User: The target is GDP-mannose pyrophosphatase from Verrucomicrobiales.

Target sequence: MAQIISHHEGRFLSLREINDWEFVTRPNATGVVGIFAFTTDRQVILVEQYRRPVKSRVLEICAGLIGDEEDFANESITDCASRELIEETGFTAGKMSPLLNSPTAAGMTDEMTYFFLAEGCVKTGKGGGIGGEDIITHLVNLEDLSHFMKTKEQAGVLVDSKIHACLGAIHLLGQANAPK

Starting minibinder: NNRGNAIIPLRAMFERLVADPNTTVEELEAHRRNVKMILAIRRKQGLDEPEEERQGQELIAAIEAEMARR

Predicted structure:
Amino acid sequence: MAQIISHHEGRFLSLREINDWEFVTRPNATGVVGIFAFTTDRQVILVEQYRRPVKSRVLEICAGLIGDEEDFANESITDCASRELIEETGFTAGKMSPLLNSPTAAGMTDEMTYFFLAEGCVKTGKGGGIGGEDIITHLVNLEDLSHFMKTKEQAGVLVDSKIHACLGAIHLLGQANAPK
Amino acid sequence: NNRGNAIIPLRAMFERLVADPNTTVEELEAHRRNVKMILAIRRKQGLDEPEEERQGQELIAAIEAEMARR
Repeated sequence: MAQIISHHEGRFLSLREINDWEFVTRPNATGVVGIFAFTTDRQVILVEQYRRPVKSRVLEICAGLIGDEEDFANESITDCASRELIEETGFTAGKMSPLLNSPTAAGMTDEMTYFFLAEGCVKTGKGGGIGGEDIITHLVNLEDLSHFMKTKEQAGVLVDSKIHACLGAIHLLGQANAPK
Repeated sequence: NNRGNAIIPLRAMFERLVADPNTTVEELEAHRRNVKMILAIRRKQGLDEPEEERQGQELIAAIEAEMARR
């Protein structure tokens, strides 16, 4: 039986400890979805927003909390991914499929991120998030992605590691299907 | 700004699904949920319109009919 000690229970985040190891948890969410998305024209859909903890704009994949909206409390994780993509970017996926699952940051939190591949995405709404969010959507040709990210870094924008993780996961799937 | 625009691309996506002989009932059902989800999001944002709602329901019915044929 694991014994978890609570050090602070916040409104959105709680500081806890298991076996002398401090970690952060979200008591009102069951995880995060991350969506690596492609338009029908084979452009990668990325988002950019200001992130207070790092005091910078960050280039990311579309992502959102699972189970944090009461109007959608019974949705599947896959439907959560579809909803988050629509809300943040205004794109609707033609196909949404699991890509990988991973701890978000295992040394720091018990949170899991569930990654999805969204294909055949078409613009169906405004995007930009809910409640006046300042989320910027970028459509980037895959062959230009490396240059695009370097340009953003040179401009002082941080690039989130989940973009690279998803690229790696897709590359590995391609090797599994490649001739030997 | 979004009058009829959301339903137009959603119908175009549906038409592409129908044209592909490999499209599964599960993929059609997923798109049916896409349409419902977009209508729900627009209502929550205060952007819903009666004509868009009607067009969305017509599209849902068309998807259901195609699911029944597959």

Expert: All structures and outcomes here are computed predictions, untested by experiment.

User: Would you expect the binder substitutions Asn2 to His and Met37 to Trp to loosen its hold?

Expert: Yes, the predicted hold loosens, so the starting design remains the current lead. Met37, on helix 2, lies against the target's Asp79, Ser82, Arg83 and Ile86, while loop residue Asn2 grazes its Gly125 and Lys126. The mutant cannot be placed reliably. Tryptophan may be too bulky for that target helix, but neither substitution is tested alone.

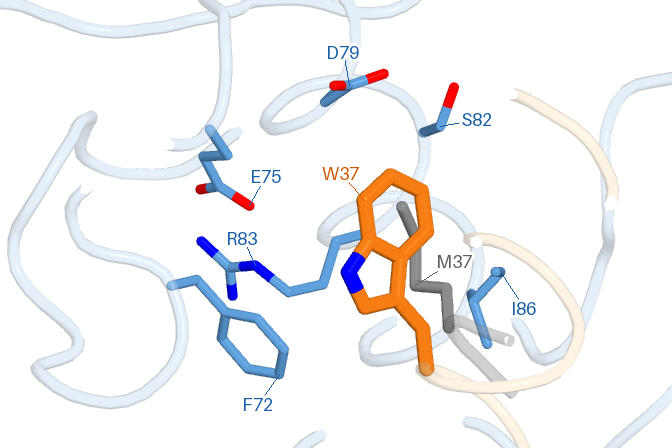
Met37 to Trp near target Asp79, Ser82, Arg83 and Ile86, with the old side chain gray, the new one orange and target residues blue. These views use one predicted model apiece and draw its polar contacts as dashes; the text goes by what most predictions agree on, which may be fewer bonds.

User: Is Ile38 to Val a favourable change for binding?

Expert: Yes, it is predicted to be highly favourable, and this mutant becomes the current lead. On helix 2, Ile38 meets the target's Ile86, Thr92 and Thr124; valine gives up Thr92. Binder Leu10 now reaches that threonine and Leu47 reaches target Lys126, although Ala40 leaves target Phe72. Trimming a carbon may let the neighbours settle more snugly.

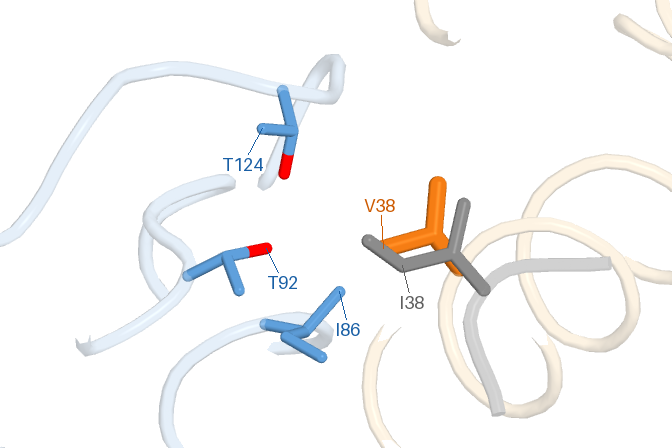
Ile38 to Val beside target Ile86, Thr92 and Thr124.

User: True or false: Asn2 to His with Leu10 to Arg strengthens binding.

Expert: False; predicted binding gets far weaker. In the current lead, Asn2 hydrogen-bonds to the target's Lys123 backbone and touches its Thr124 and Gly125, while Leu10, on helix 1, rests on its Thr92 and Thr124. The mutant has no dependable bound structure, and either substitution could be responsible.

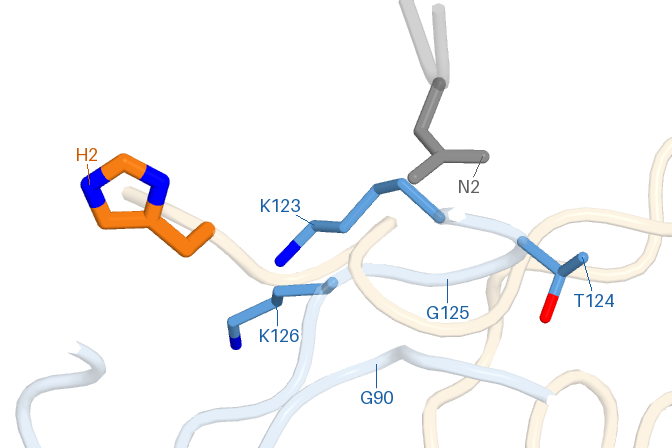
Asn2 to His, overlaid on the earlier pose, near target Lys123, Thr124 and Gly125.

User: Would Leu10 to Lys alone loosen the hold?

Expert: Yes, the modelled hold loosens greatly. Leucine covers the target's Thr92 and Thr124, whereas lysine yields no trustworthy placement. The threonine methyl groups probably suit a nonpolar partner, and burying a charge there would be costly.

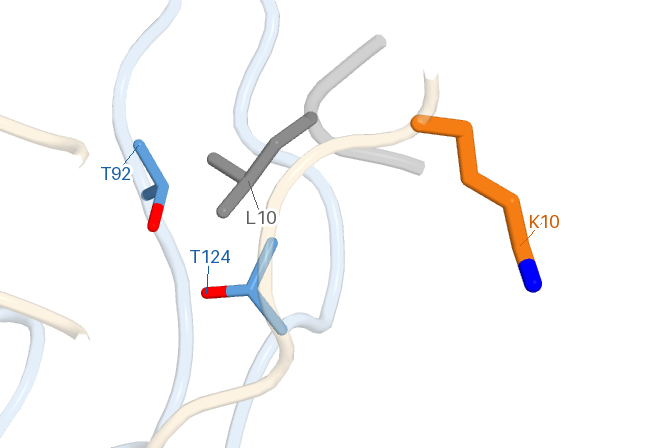
Leu10 to Lys, overlaid on the earlier pose, beside target Thr92 and Thr124.

User: Could you say whether Arg3 to Glu with Arg42 to Lys is favourable?

Expert: Yes, it is predicted to be favourable, and both substitutions join the current lead. Loop position 3 has no lasting target contact before or after. On helix 2, Arg42 brushes the target's Thr124 and Gly125, and lysine brushes only Thr124, which binder Ala6 now meets too. These small shifts do not show which substitution helps.

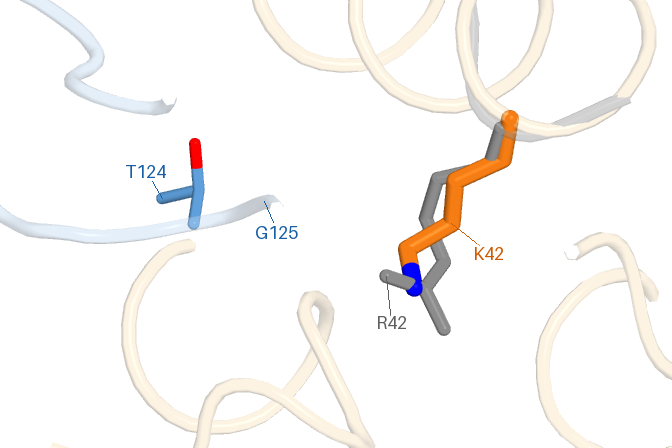
Arg42 to Lys near target Thr124 and Gly125.

User: True or false: Asn34 to Thr strengthens binding.

Expert: False; computed binding is essentially unchanged, so Asn34 stays. From helix 2, it sits against the target's Thr92 and hydrogen-bonds to its Ala93 backbone. Threonine merely skims Thr92, suggesting that the hydrogen bond is dispensable.

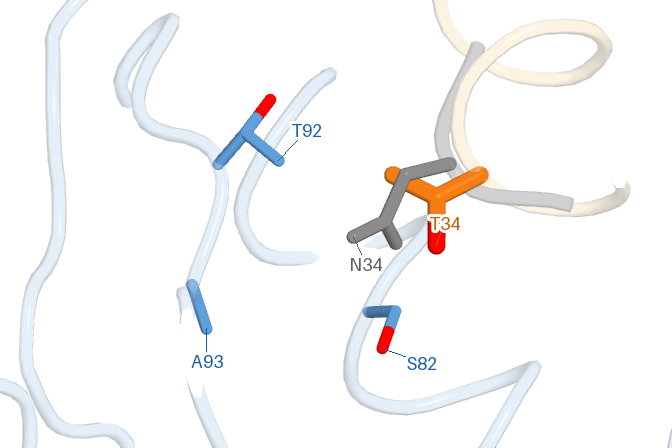
Asn34 to Thr near target Ser82, Thr92 and Ala93.

User: Would you expect Leu10 to Tyr to loosen the hold?

Expert: Yes, the predicted hold is much looser. Leucine's fit against target Thr92 and Thr124 gives way to an uncertain binding arrangement. Tyrosine is uncharged, so charge cannot be the whole story here; size and shape probably matter too.

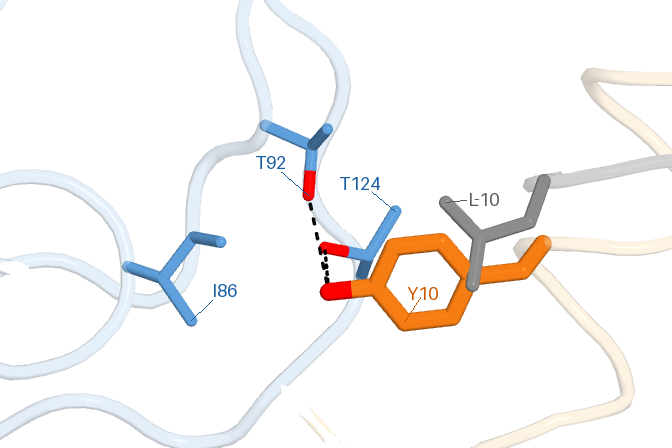
Leu10 to Tyr near target Ile86, Thr92 and Thr124.

User: Is Met13 to His with Arg16 to Gln favourable?

Expert: It is neutral in the prediction, and neither is kept. Both sit on helix 1. Met13 lies on the target's Thr92 and Val122, whereas histidine meets its Gly94, and binder Pro9 shifts from target Thr124 to Val122. Neither residue at position 16 steadily engages the target.

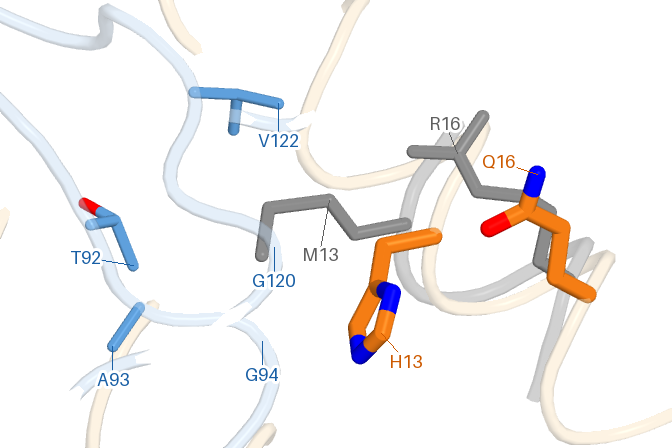
Met13 to His and Arg16 to Gln, with target Thr92, Gly94 and Val122.

User: True or false: Glu3 to Gln with Arg16 to Met strengthens binding.

Expert: False; predicted binding is about the same, and the current lead stands. Neither position keeps contact with the target in either design, which may explain why removing these charges is tolerated.

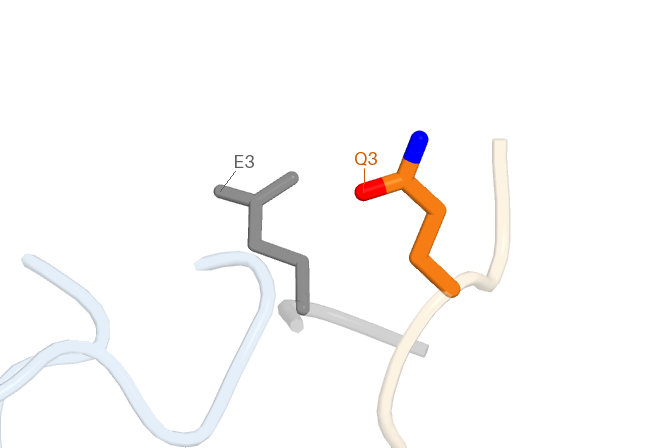
Glu3 to Gln, with the old binder overlaid on the new pose and no target residue near enough to draw.

User: Would Glu3 to Phe with Ile41 to Thr loosen the hold?

Expert: No, the modelled hold is essentially unchanged, and neither carries forward. Phe3 reaches the target's Gly125 and Lys126, while Thr41, on helix 2, retains isoleucine's contacts with its Ile86 and Glu87. Binder Lys44 gains a salt bridge to target Glu87, and Gln45 gains hydrogen bonds to the target backbone at Gly127 and Gly129. The extra contacts bring no net predicted benefit.

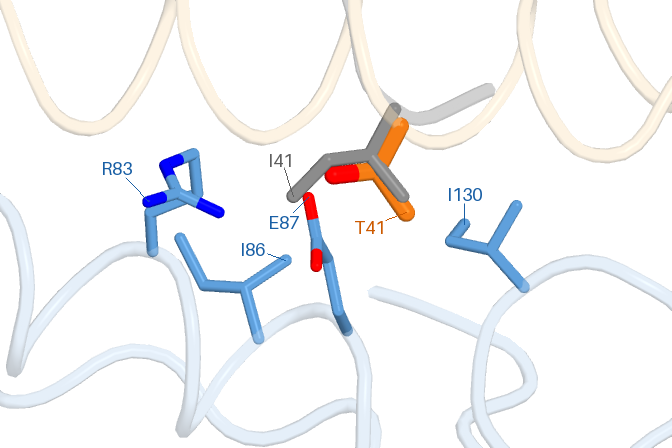
Ile41 to Thr near target Arg83, Ile86, Glu87 and Ile130.

User: Is Gln45 to Arg a favourable change?

Expert: It is predicted to be neither favourable nor harmful, so Gln45 stays. Glutamine leans on the target's Ile130; arginine instead hydrogen-bonds to its backbone at Glu87, Gly127 and Gly129. Meanwhile, binder Val38 loses target Thr124 and Leu47 loses target Lys126, so gains and losses may cancel.

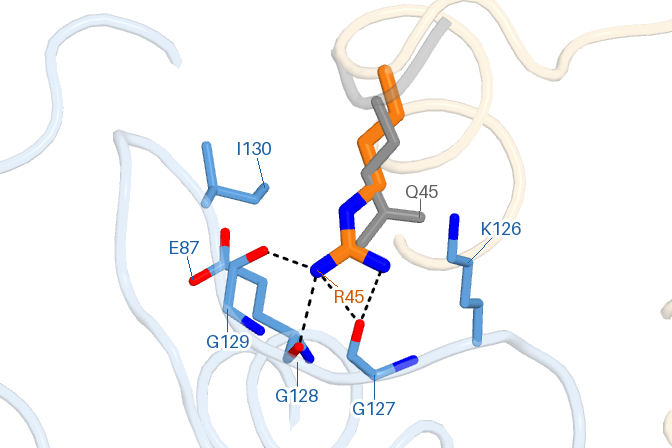
Gln45 to Arg near target Glu87, Gly127, Gly129 and Ile130.

User: True or false: Met37 to Leu with Ile41 to Val strengthens binding.

Expert: False; computed binding hardly changes, and the current lead remains. Leucine keeps only Arg83 of methionine's partners on the target helix, while valine still meets target Ile86 and Glu87. Binder Ala40 regains target Phe72, and Lys44 pairs with target Glu87 but approaches the like-charged Arg83. These effects plausibly offset one another.

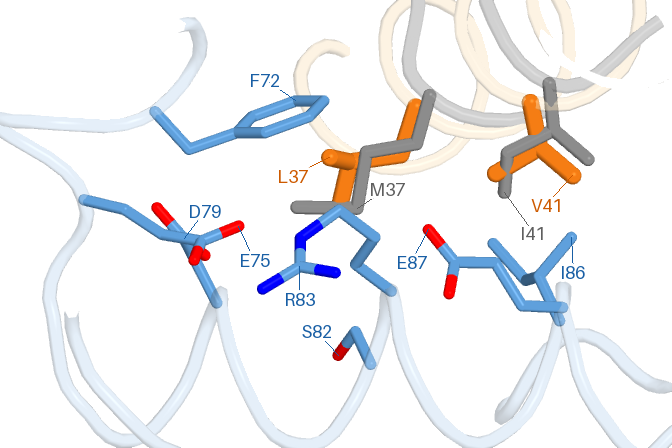
Met37 to Leu and Ile41 to Val near target Asp79, Arg83, Ile86 and Glu87.

User: Would you expect Arg16 to Ala to loosen the hold?

Expert: No, it tightens the predicted hold, and this mutant becomes the current lead. Neither side chain has a persistent target contact, so contacts do not explain the gain. Alanine may stabilise helix 1. Losing the charge seems insufficient, since the mutants carrying glutamine or methionine here are neutral, though each has another substitution.

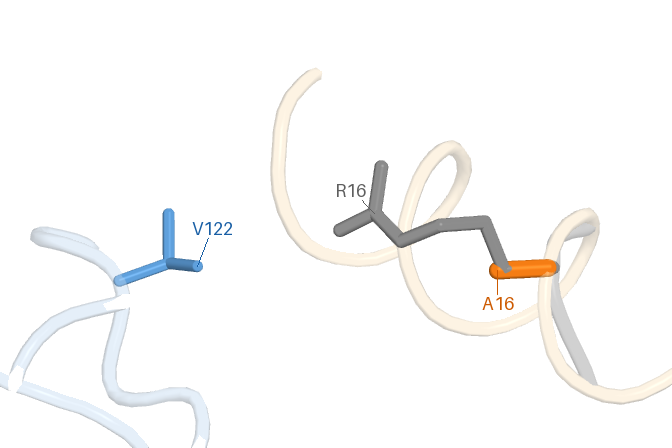
Arg16 to Ala, with target Val122.

User: Could you say whether Met13 to Lys is favourable?

Expert: No, it is predicted to be strongly unfavourable, so Met13 stays. Lysine trades the target's Thr92 and Val122 for Gly94, and binder Pro9 loses target Thr124. The neutral histidine mutant shifts similarly, so the difference may lie in lysine's charge, or in Pro9 finding no replacement partner.

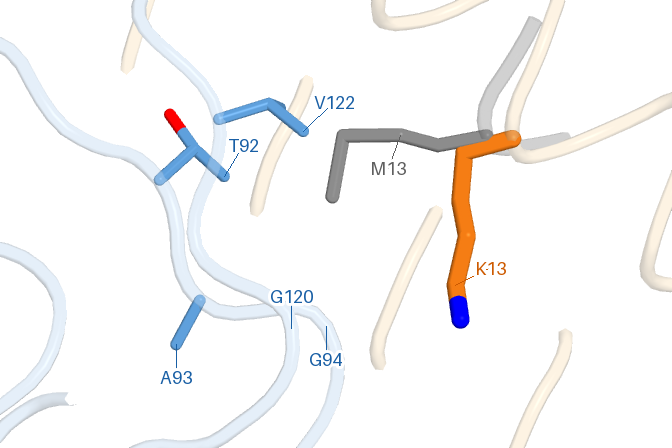
Met13 to Lys near target Thr92, Gly94 and Val122.

User: True or false: Glu49 to Asp strengthens binding.

Expert: False; predicted binding is essentially unchanged, and Glu49 stays. The substitution shortens a loop side chain while keeping its charge, and neither version settles against the target.

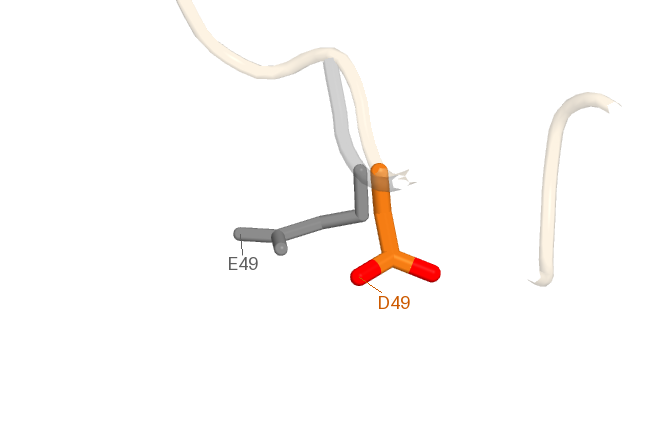
Glu49 to Asp, with no target residue close enough to show.

User: Which design comes out best overall?

Expert: The current lead, carrying Arg3 to Glu, Arg16 to Ala, Ile38 to Val and Arg42 to Lys. It is predicted to bind far better than the start, with a confidently modelled interface.

Final sequence: NNEGNAIIPLRAMFEALVADPNTTVEELEAHRRNVKMVLAIKRKQGLDEPEEERQGQELIAAIEAEMARR

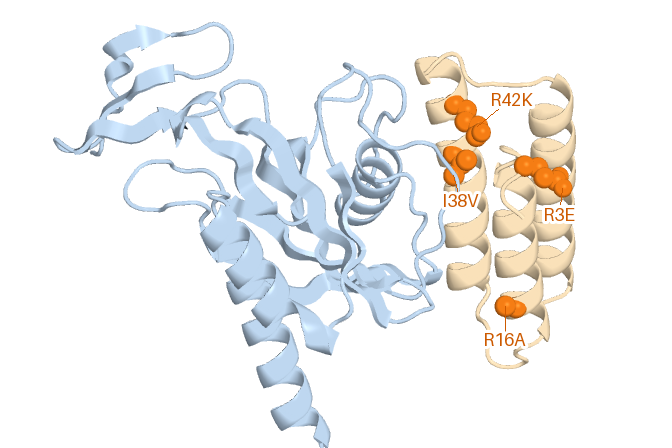
The final complex, with the target pale blue, the binder pale orange and side chains that differ from the start as orange spheres.

User: What does this target want from a binder?

Expert: The predictions favour well-fitted nonpolar side chains over the target's Ile86, Thr92, Val122 and Thr124. Binder helix 1 supplies Ala6, Pro9, Leu10 and Met13. Helix 2 supplies Met37, Ile41 and Val38, where valine does much better than isoleucine. Around them, binder Arg33 forms a salt bridge with target Asp79, and Lys44 with target Glu69 and Asp71, though neither binder residue is varied.

Threonine is tolerated at binder position 34, as are, in paired substitutions, leucine at 37 and valine or threonine at 41. Alanine is preferred at 16, and Glu3 with Lys42 helps as a pair. The predictions argue against lysine or tyrosine at 10 and lysine at 13, and less conclusively against arginine at 10 and tryptophan at 37, each seen only alongside His2. Added hydrogen bonds to the target's Gly127 and Gly129 bring no net predicted gain.